# Nanobody design against muconolactone delta-isomerase

The target was muconolactone delta-isomerase from Actinomycetes.

Target sequence: MREFLVEITTSVPEGTSQDEIEERRAAEAVRARELAAAGHLARLWRPVGEKRSIGVWRAADERELHEKVLDTLPLRPWMTARVTALEPHPNDPGPA

Starting nanobody (numbered sequentially along the chain): EVQLVESGGGLVQAGGSLRLSCVASGITVGTSFLAWYRQPPGNERDWVATIGRSFTDYADSVKGRFTVSRDNAKNTLYLQMNSLEPEDTATYYCWDLMRRIWGQGTLVTVSS

All structures and outcomes below are predictions from a model, and none was checked by experiment.

## CDR1, CDR2 and CDR3 along the target's helix

Trial 1, F33Y+R100Y, was predicted to impair binding relative to the starting design, which remained the incumbent. In CDR1, the ring at 33 shifted its packing from the target's E23 to A27. In CDR3, R100 had sat near the like-charged target R33, whereas Y100 lay against V30 and E34. That looked like a favorable exchange, so the contacts did not explain the decline.

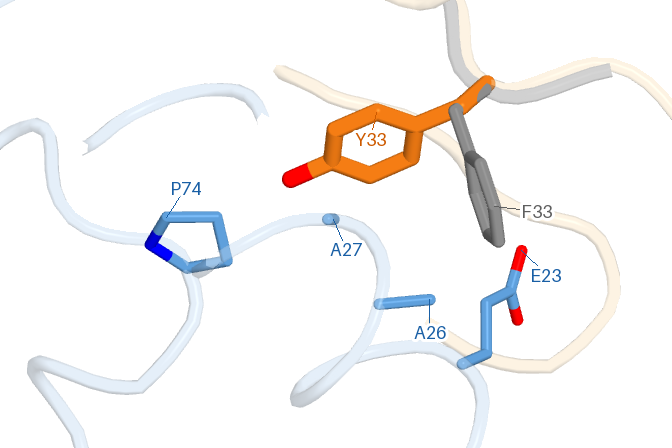
F33Y near target E23, A26, A27 and P74, with the old side chain gray, the new one orange and target residues blue. Throughout, dashed lines are the polar contacts of just the one model drawn; some don't hold up in repeat predictions, and the text doesn't count them.

With G52K+R100E in trial 2, computed binding went down sharply, and no reliable pose emerged. Glutamate at 100 could in principle have complemented target R33. However, G52 in CDR2 only grazed target E23, and a long lysine may not have fitted there. Neither change was tested alone.

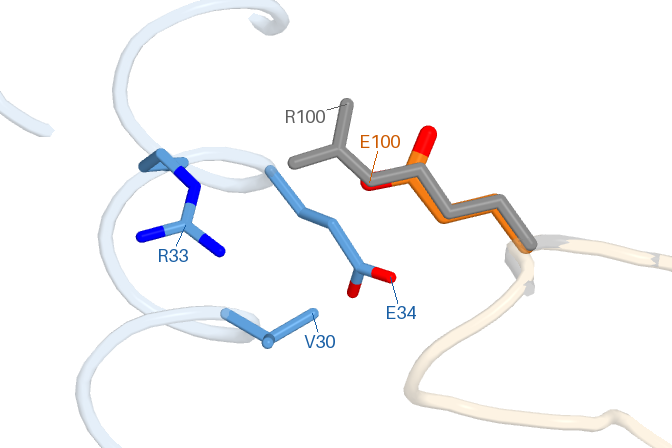
R100E near target V30, R33 and E34, with the variant overlaid on the earlier design's pose.

Trial 3, L97I+M98L, was also expected to hurt badly. In CDR3, L97 had rested on target A27 and V30, and M98 on V30, but the variant could not be placed with confidence. Both changes preserved hydrophobicity while altering branching, which suggested that shape mattered at one or both positions.

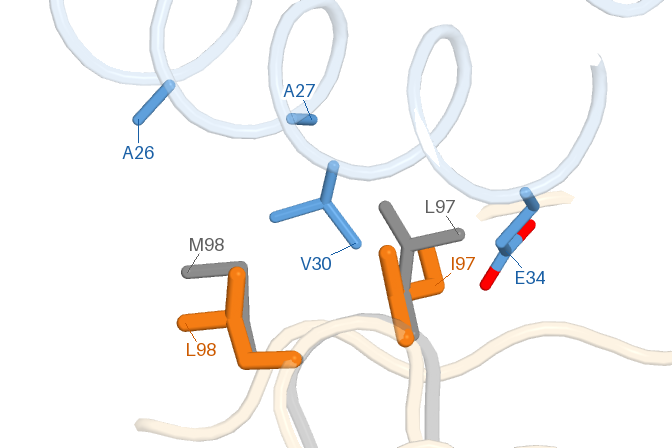
L97I+M98L beside target A26, A27, V30 and E34.

## CDR2 around target E23 and R24

S54T, in trial 4, was predicted to improve binding and became the incumbent. Threonine kept serine's packing on target E20 and its hydrogen bonds to E23, including the backbone one. It also packed against D19 and E23, so the extra methyl group probably added contact without sacrificing the hydroxyl.

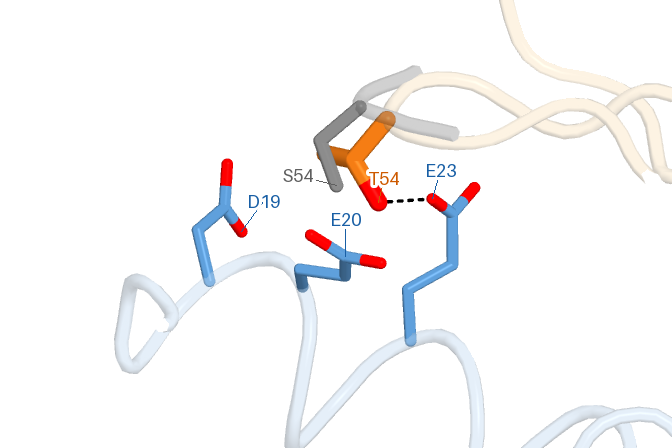
S54T with target D19, E20 and E23.

Trial 5 tried T54H+F55T, and the modelled interface deteriorated severely, leaving no dependable pose. The changes removed both the hydroxyl that had bonded to target E23 and the ring that had covered E23 and R24. Losing the ring was a plausible cause, though histidine could also have fitted poorly.

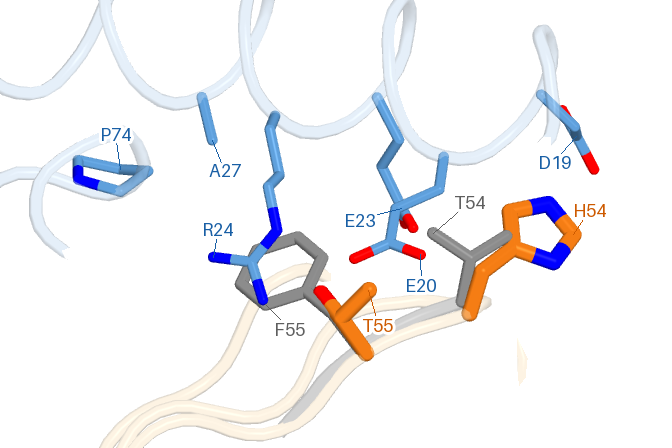
T54H+F55T overlaid on the earlier design's pose, near target E20, E23, R24 and P74.

F55W alone, in trial 6, was predicted to be strongly deleterious. Phenylalanine had lain against target E23 and R24, while the tryptophan variant found no convincing placement. The larger ring apparently was not accommodated with these neighbors.

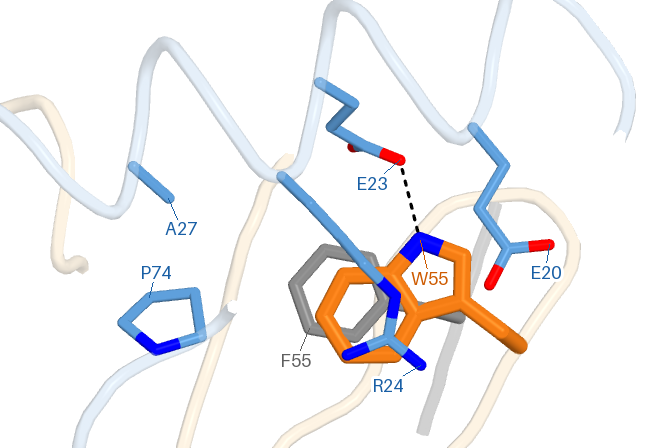
F55W among target E20, E23, R24, A27 and P74.

In trial 7, F55W+D57N made computed binding go up, and both changes were carried forward. W55 packed against target E20, R24, A27 and P74 and hydrogen-bonded to E23. N57 exchanged aspartate's salt bridge with R24 for a hydrogen bond, bonded to the backbone of P74 and packed on P77. Nearby, binder R53 gained a salt bridge to E23, while T54 lost touch with D19.

Only D57N separated this variant from trial 6, so asparagine made the difference when tryptophan was present. Its amide can donate a hydrogen bond to a backbone carbonyl, which aspartate's carboxylate cannot, and that may have anchored the loop.

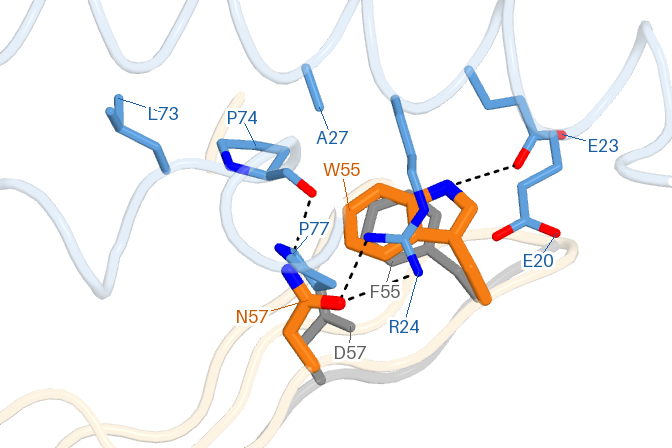
F55W+D57N with target E20, E23, R24, P74 and P77.

## CDR3 and CDR1 near target A27 and E34

Trial 8, L97S, was predicted to be neutral, and the incumbent stayed. Serine gave up leucine's packing on target A27 and V30 but formed a hydrogen bond to E34. Elsewhere, binder W55 gained packing on E23 and R53 lost its salt bridge to it. The gains seemingly offset the losses, so position 97 did not strictly need a hydrophobic side chain.

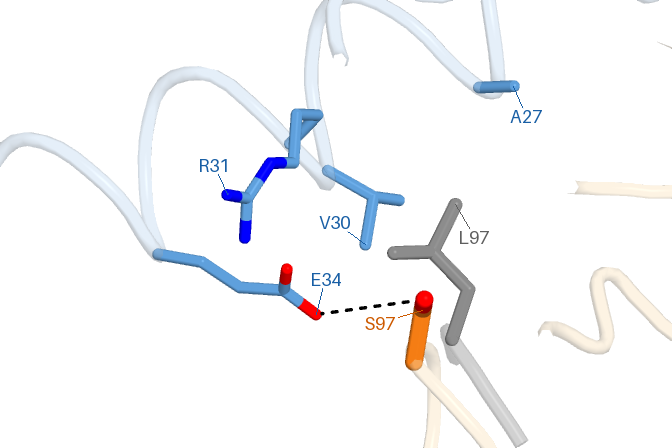
L97S near target A27, V30, R31 and E34.

The modelled interface deteriorated with F33L+R100Y in trial 9. L33 retained packing on target E23 and A27 but lost A26, while Y100 lay against E34 just as R100 did in the incumbent. The binder's R53 salt bridge to E23 and W55 contact with A27 also disappeared. R100Y was common to this trial and trial 1, making it a suspect, although position 33 changed both times.

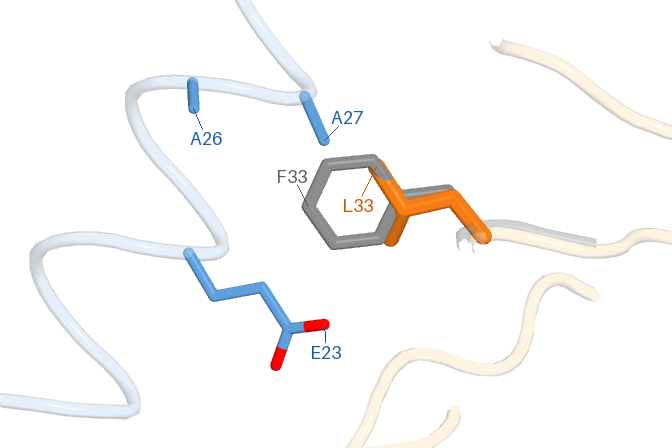
F33L beside target E23, A26 and A27.

## CDR2 and CDR1, from target D19 to P77

R53L, in trial 10, was expected to hurt binding considerably. Arginine had formed salt bridges with target D19 and E23, plus a backbone hydrogen bond to E23. Leucine kept only the packing on E23, and a new bond from binder N57 to the backbone of target L73 did not compensate. A long, positive side chain probably suited this acidic patch better.

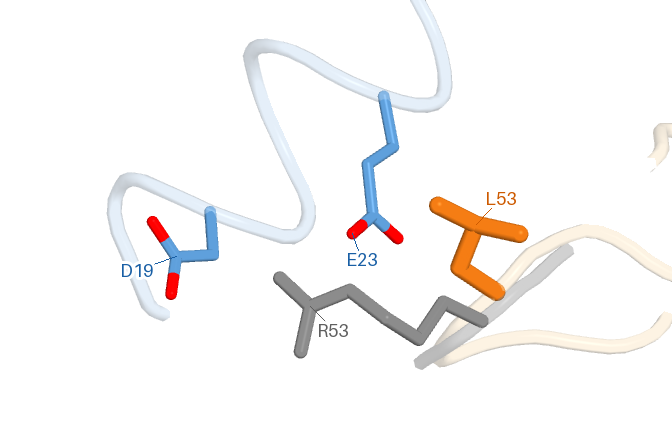
R53L facing target D19 and E23.

Computed binding fell steeply with N57Y in trial 11, which produced no trustworthy pose. Tyrosine replaced the compact amide that had linked target R24 to the P74 backbone. Its ring was probably too bulky to reproduce that geometry beside P77.

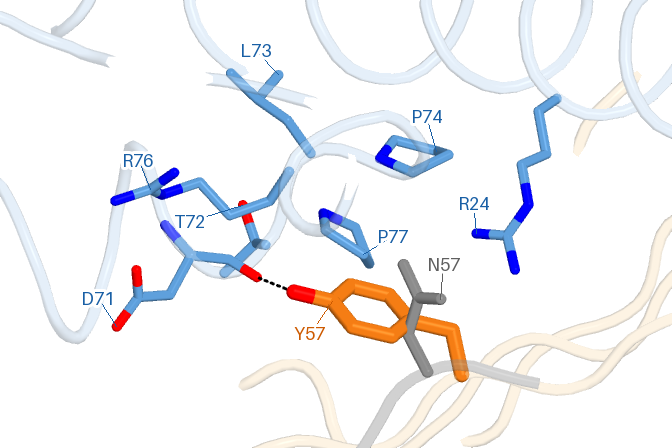
N57Y with target R24, L73, P74 and P77.

Trial 12, F33V+T54L, was predicted to be beneficial and became the new incumbent. V33 still touched target E23 and A27, though no longer A26. L54 packed on E20 but gave up threonine's packing and hydrogen bonds with E23. The binder also lost the R53 salt bridge to E23 and the W55 contact with A27. These losses did not explain the improvement, and neither change could be credited alone. They did show that the hydroxyl at 54 was dispensable in this combination.

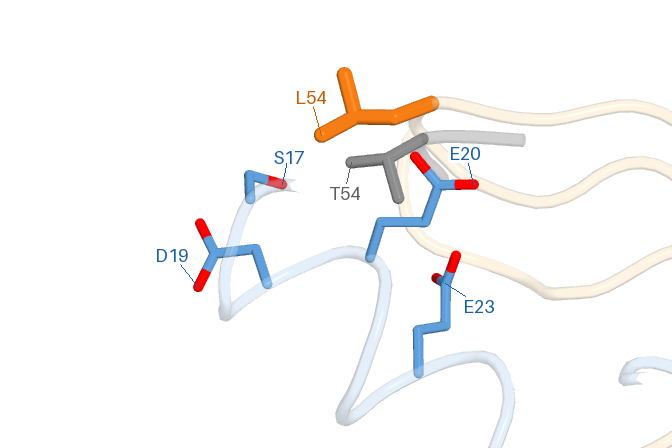
T54L near target S17, D19, E20 and E23.

W55F, in trial 13, left computed binding about level and was not kept. Phenylalanine preserved packing on target E20, R24 and P74, and packed on E23 instead of hydrogen-bonding to it. Binder L54 gained contact with D19 and a backbone bond to E23, and L97 reached R31, while V33 and R53 stopped packing on E23. Either ring seemed adequate with N57 present, hinting that trial 7 owed more to the asparagine than to the tryptophan.

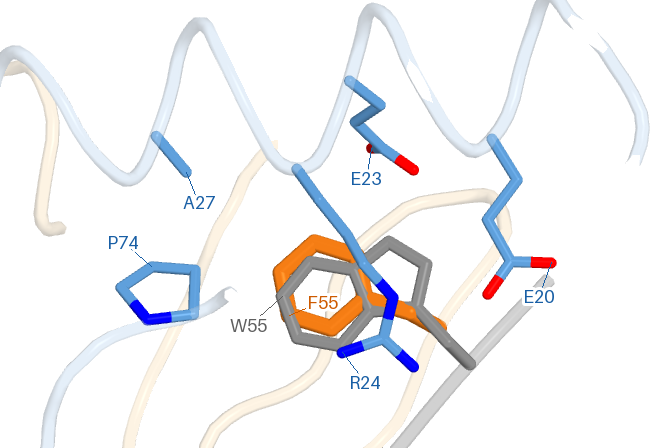
W55F among target E20, E23, R24, A27 and P74.

Trial 14, W55G, was predicted to impair binding drastically, and the model could not settle on a pose. Glycine left no side chain to cover target E20, R24 and P74, and may also have loosened the loop. Together with trial 13, this suggested that the ring's packing mattered more than its hydrogen bond.

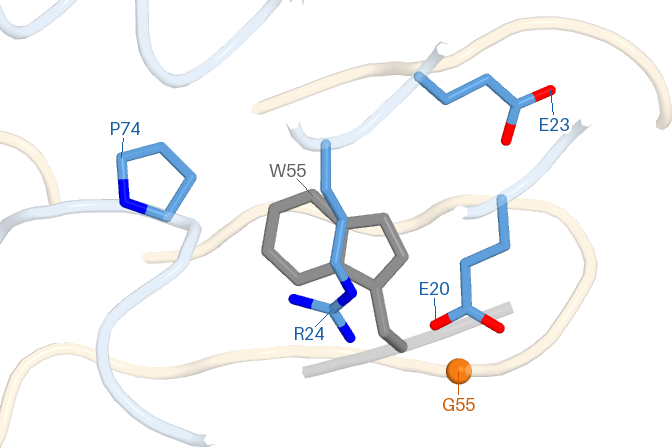
W55G with target E20, E23, R24 and P74.

T31S was predicted to be neutral in trial 15, so threonine stayed. Both side chains at this CDR1 position barely reached target E23, leaving the methyl group little to contribute.

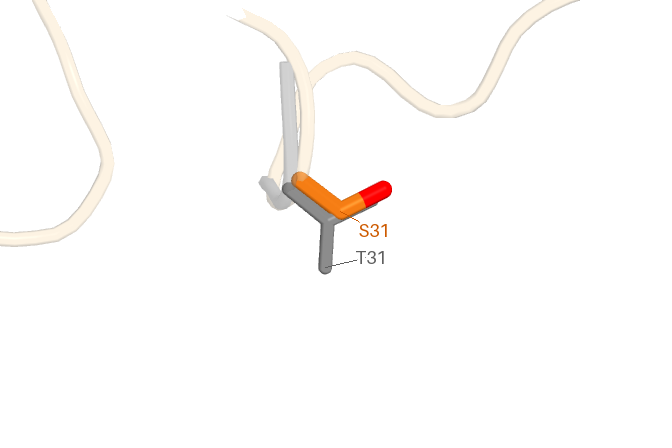
T31S, with no target residue close enough to be drawn.

With N57S in trial 16, the modelled interface deteriorated markedly. Serine only brushed target R24 and P77, losing asparagine's hydrogen bonds to R24 and the P74 backbone. It was small and polar, but probably too short to span the site.

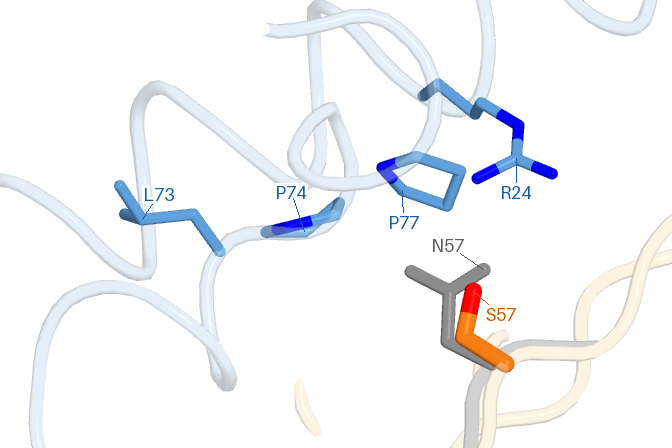
N57S near target R24, L73, P74 and P77.

## The whole interface

The best design came from trial 12 and carried F33V+T54L+F55W+D57N, with L54 replacing the interim threonine. Its pose was modelled with confidence, and its predicted binding was far better than that of the starting nanobody.

Best design: EVQLVESGGGLVQAGGSLRLSCVASGITVGTSVLAWYRQPPGNERDWVATIGRLWTNYADSVKGRFTVSRDNAKNTLYLQMNSLEPEDTATYYCWDLMRRIWGQGTLVTVSS

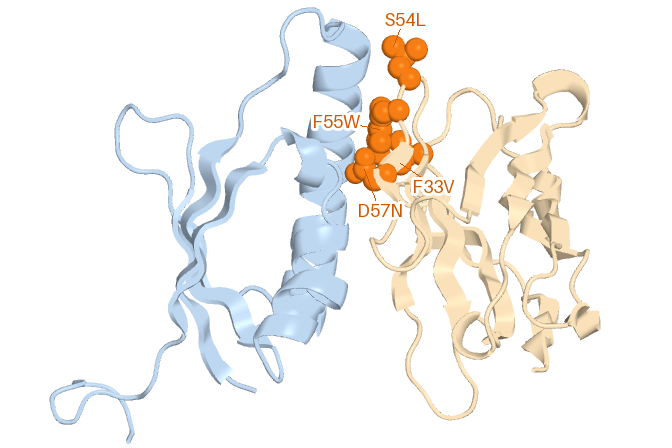
The final complex, with the target pale blue, the binder pale orange and side chains that differ from the start shown as orange spheres.

The predictions favored a binder anchored through CDR2. They preferred arginine at 53 beside the target's acidic D19 and E23, an aromatic ring at 55 over E20, R24 and P74, and asparagine at 57 linking R24 to the P74 backbone. Leucine at 54, against E20, was favored together with valine at 33, against E23 and A27.

In CDR3, binder L97 and M98 covered the target's hydrophobic A27 and V30 patch, although serine was tolerated at 97. In the framework, W47 packed on target D71 and T72, E44 and D46 paired with K68, and D60 remained near the like-charged D71. None of these framework positions was varied.

The predictions argued against leucine at 53, glycine at 55, tyrosine or serine at 57, and tryptophan at 55 while 57 was still aspartate. G52K+R100E, L97I+M98L, T54H+F55T and both pairs containing R100Y were also disfavored, though the responsible change in each pair remained unresolved.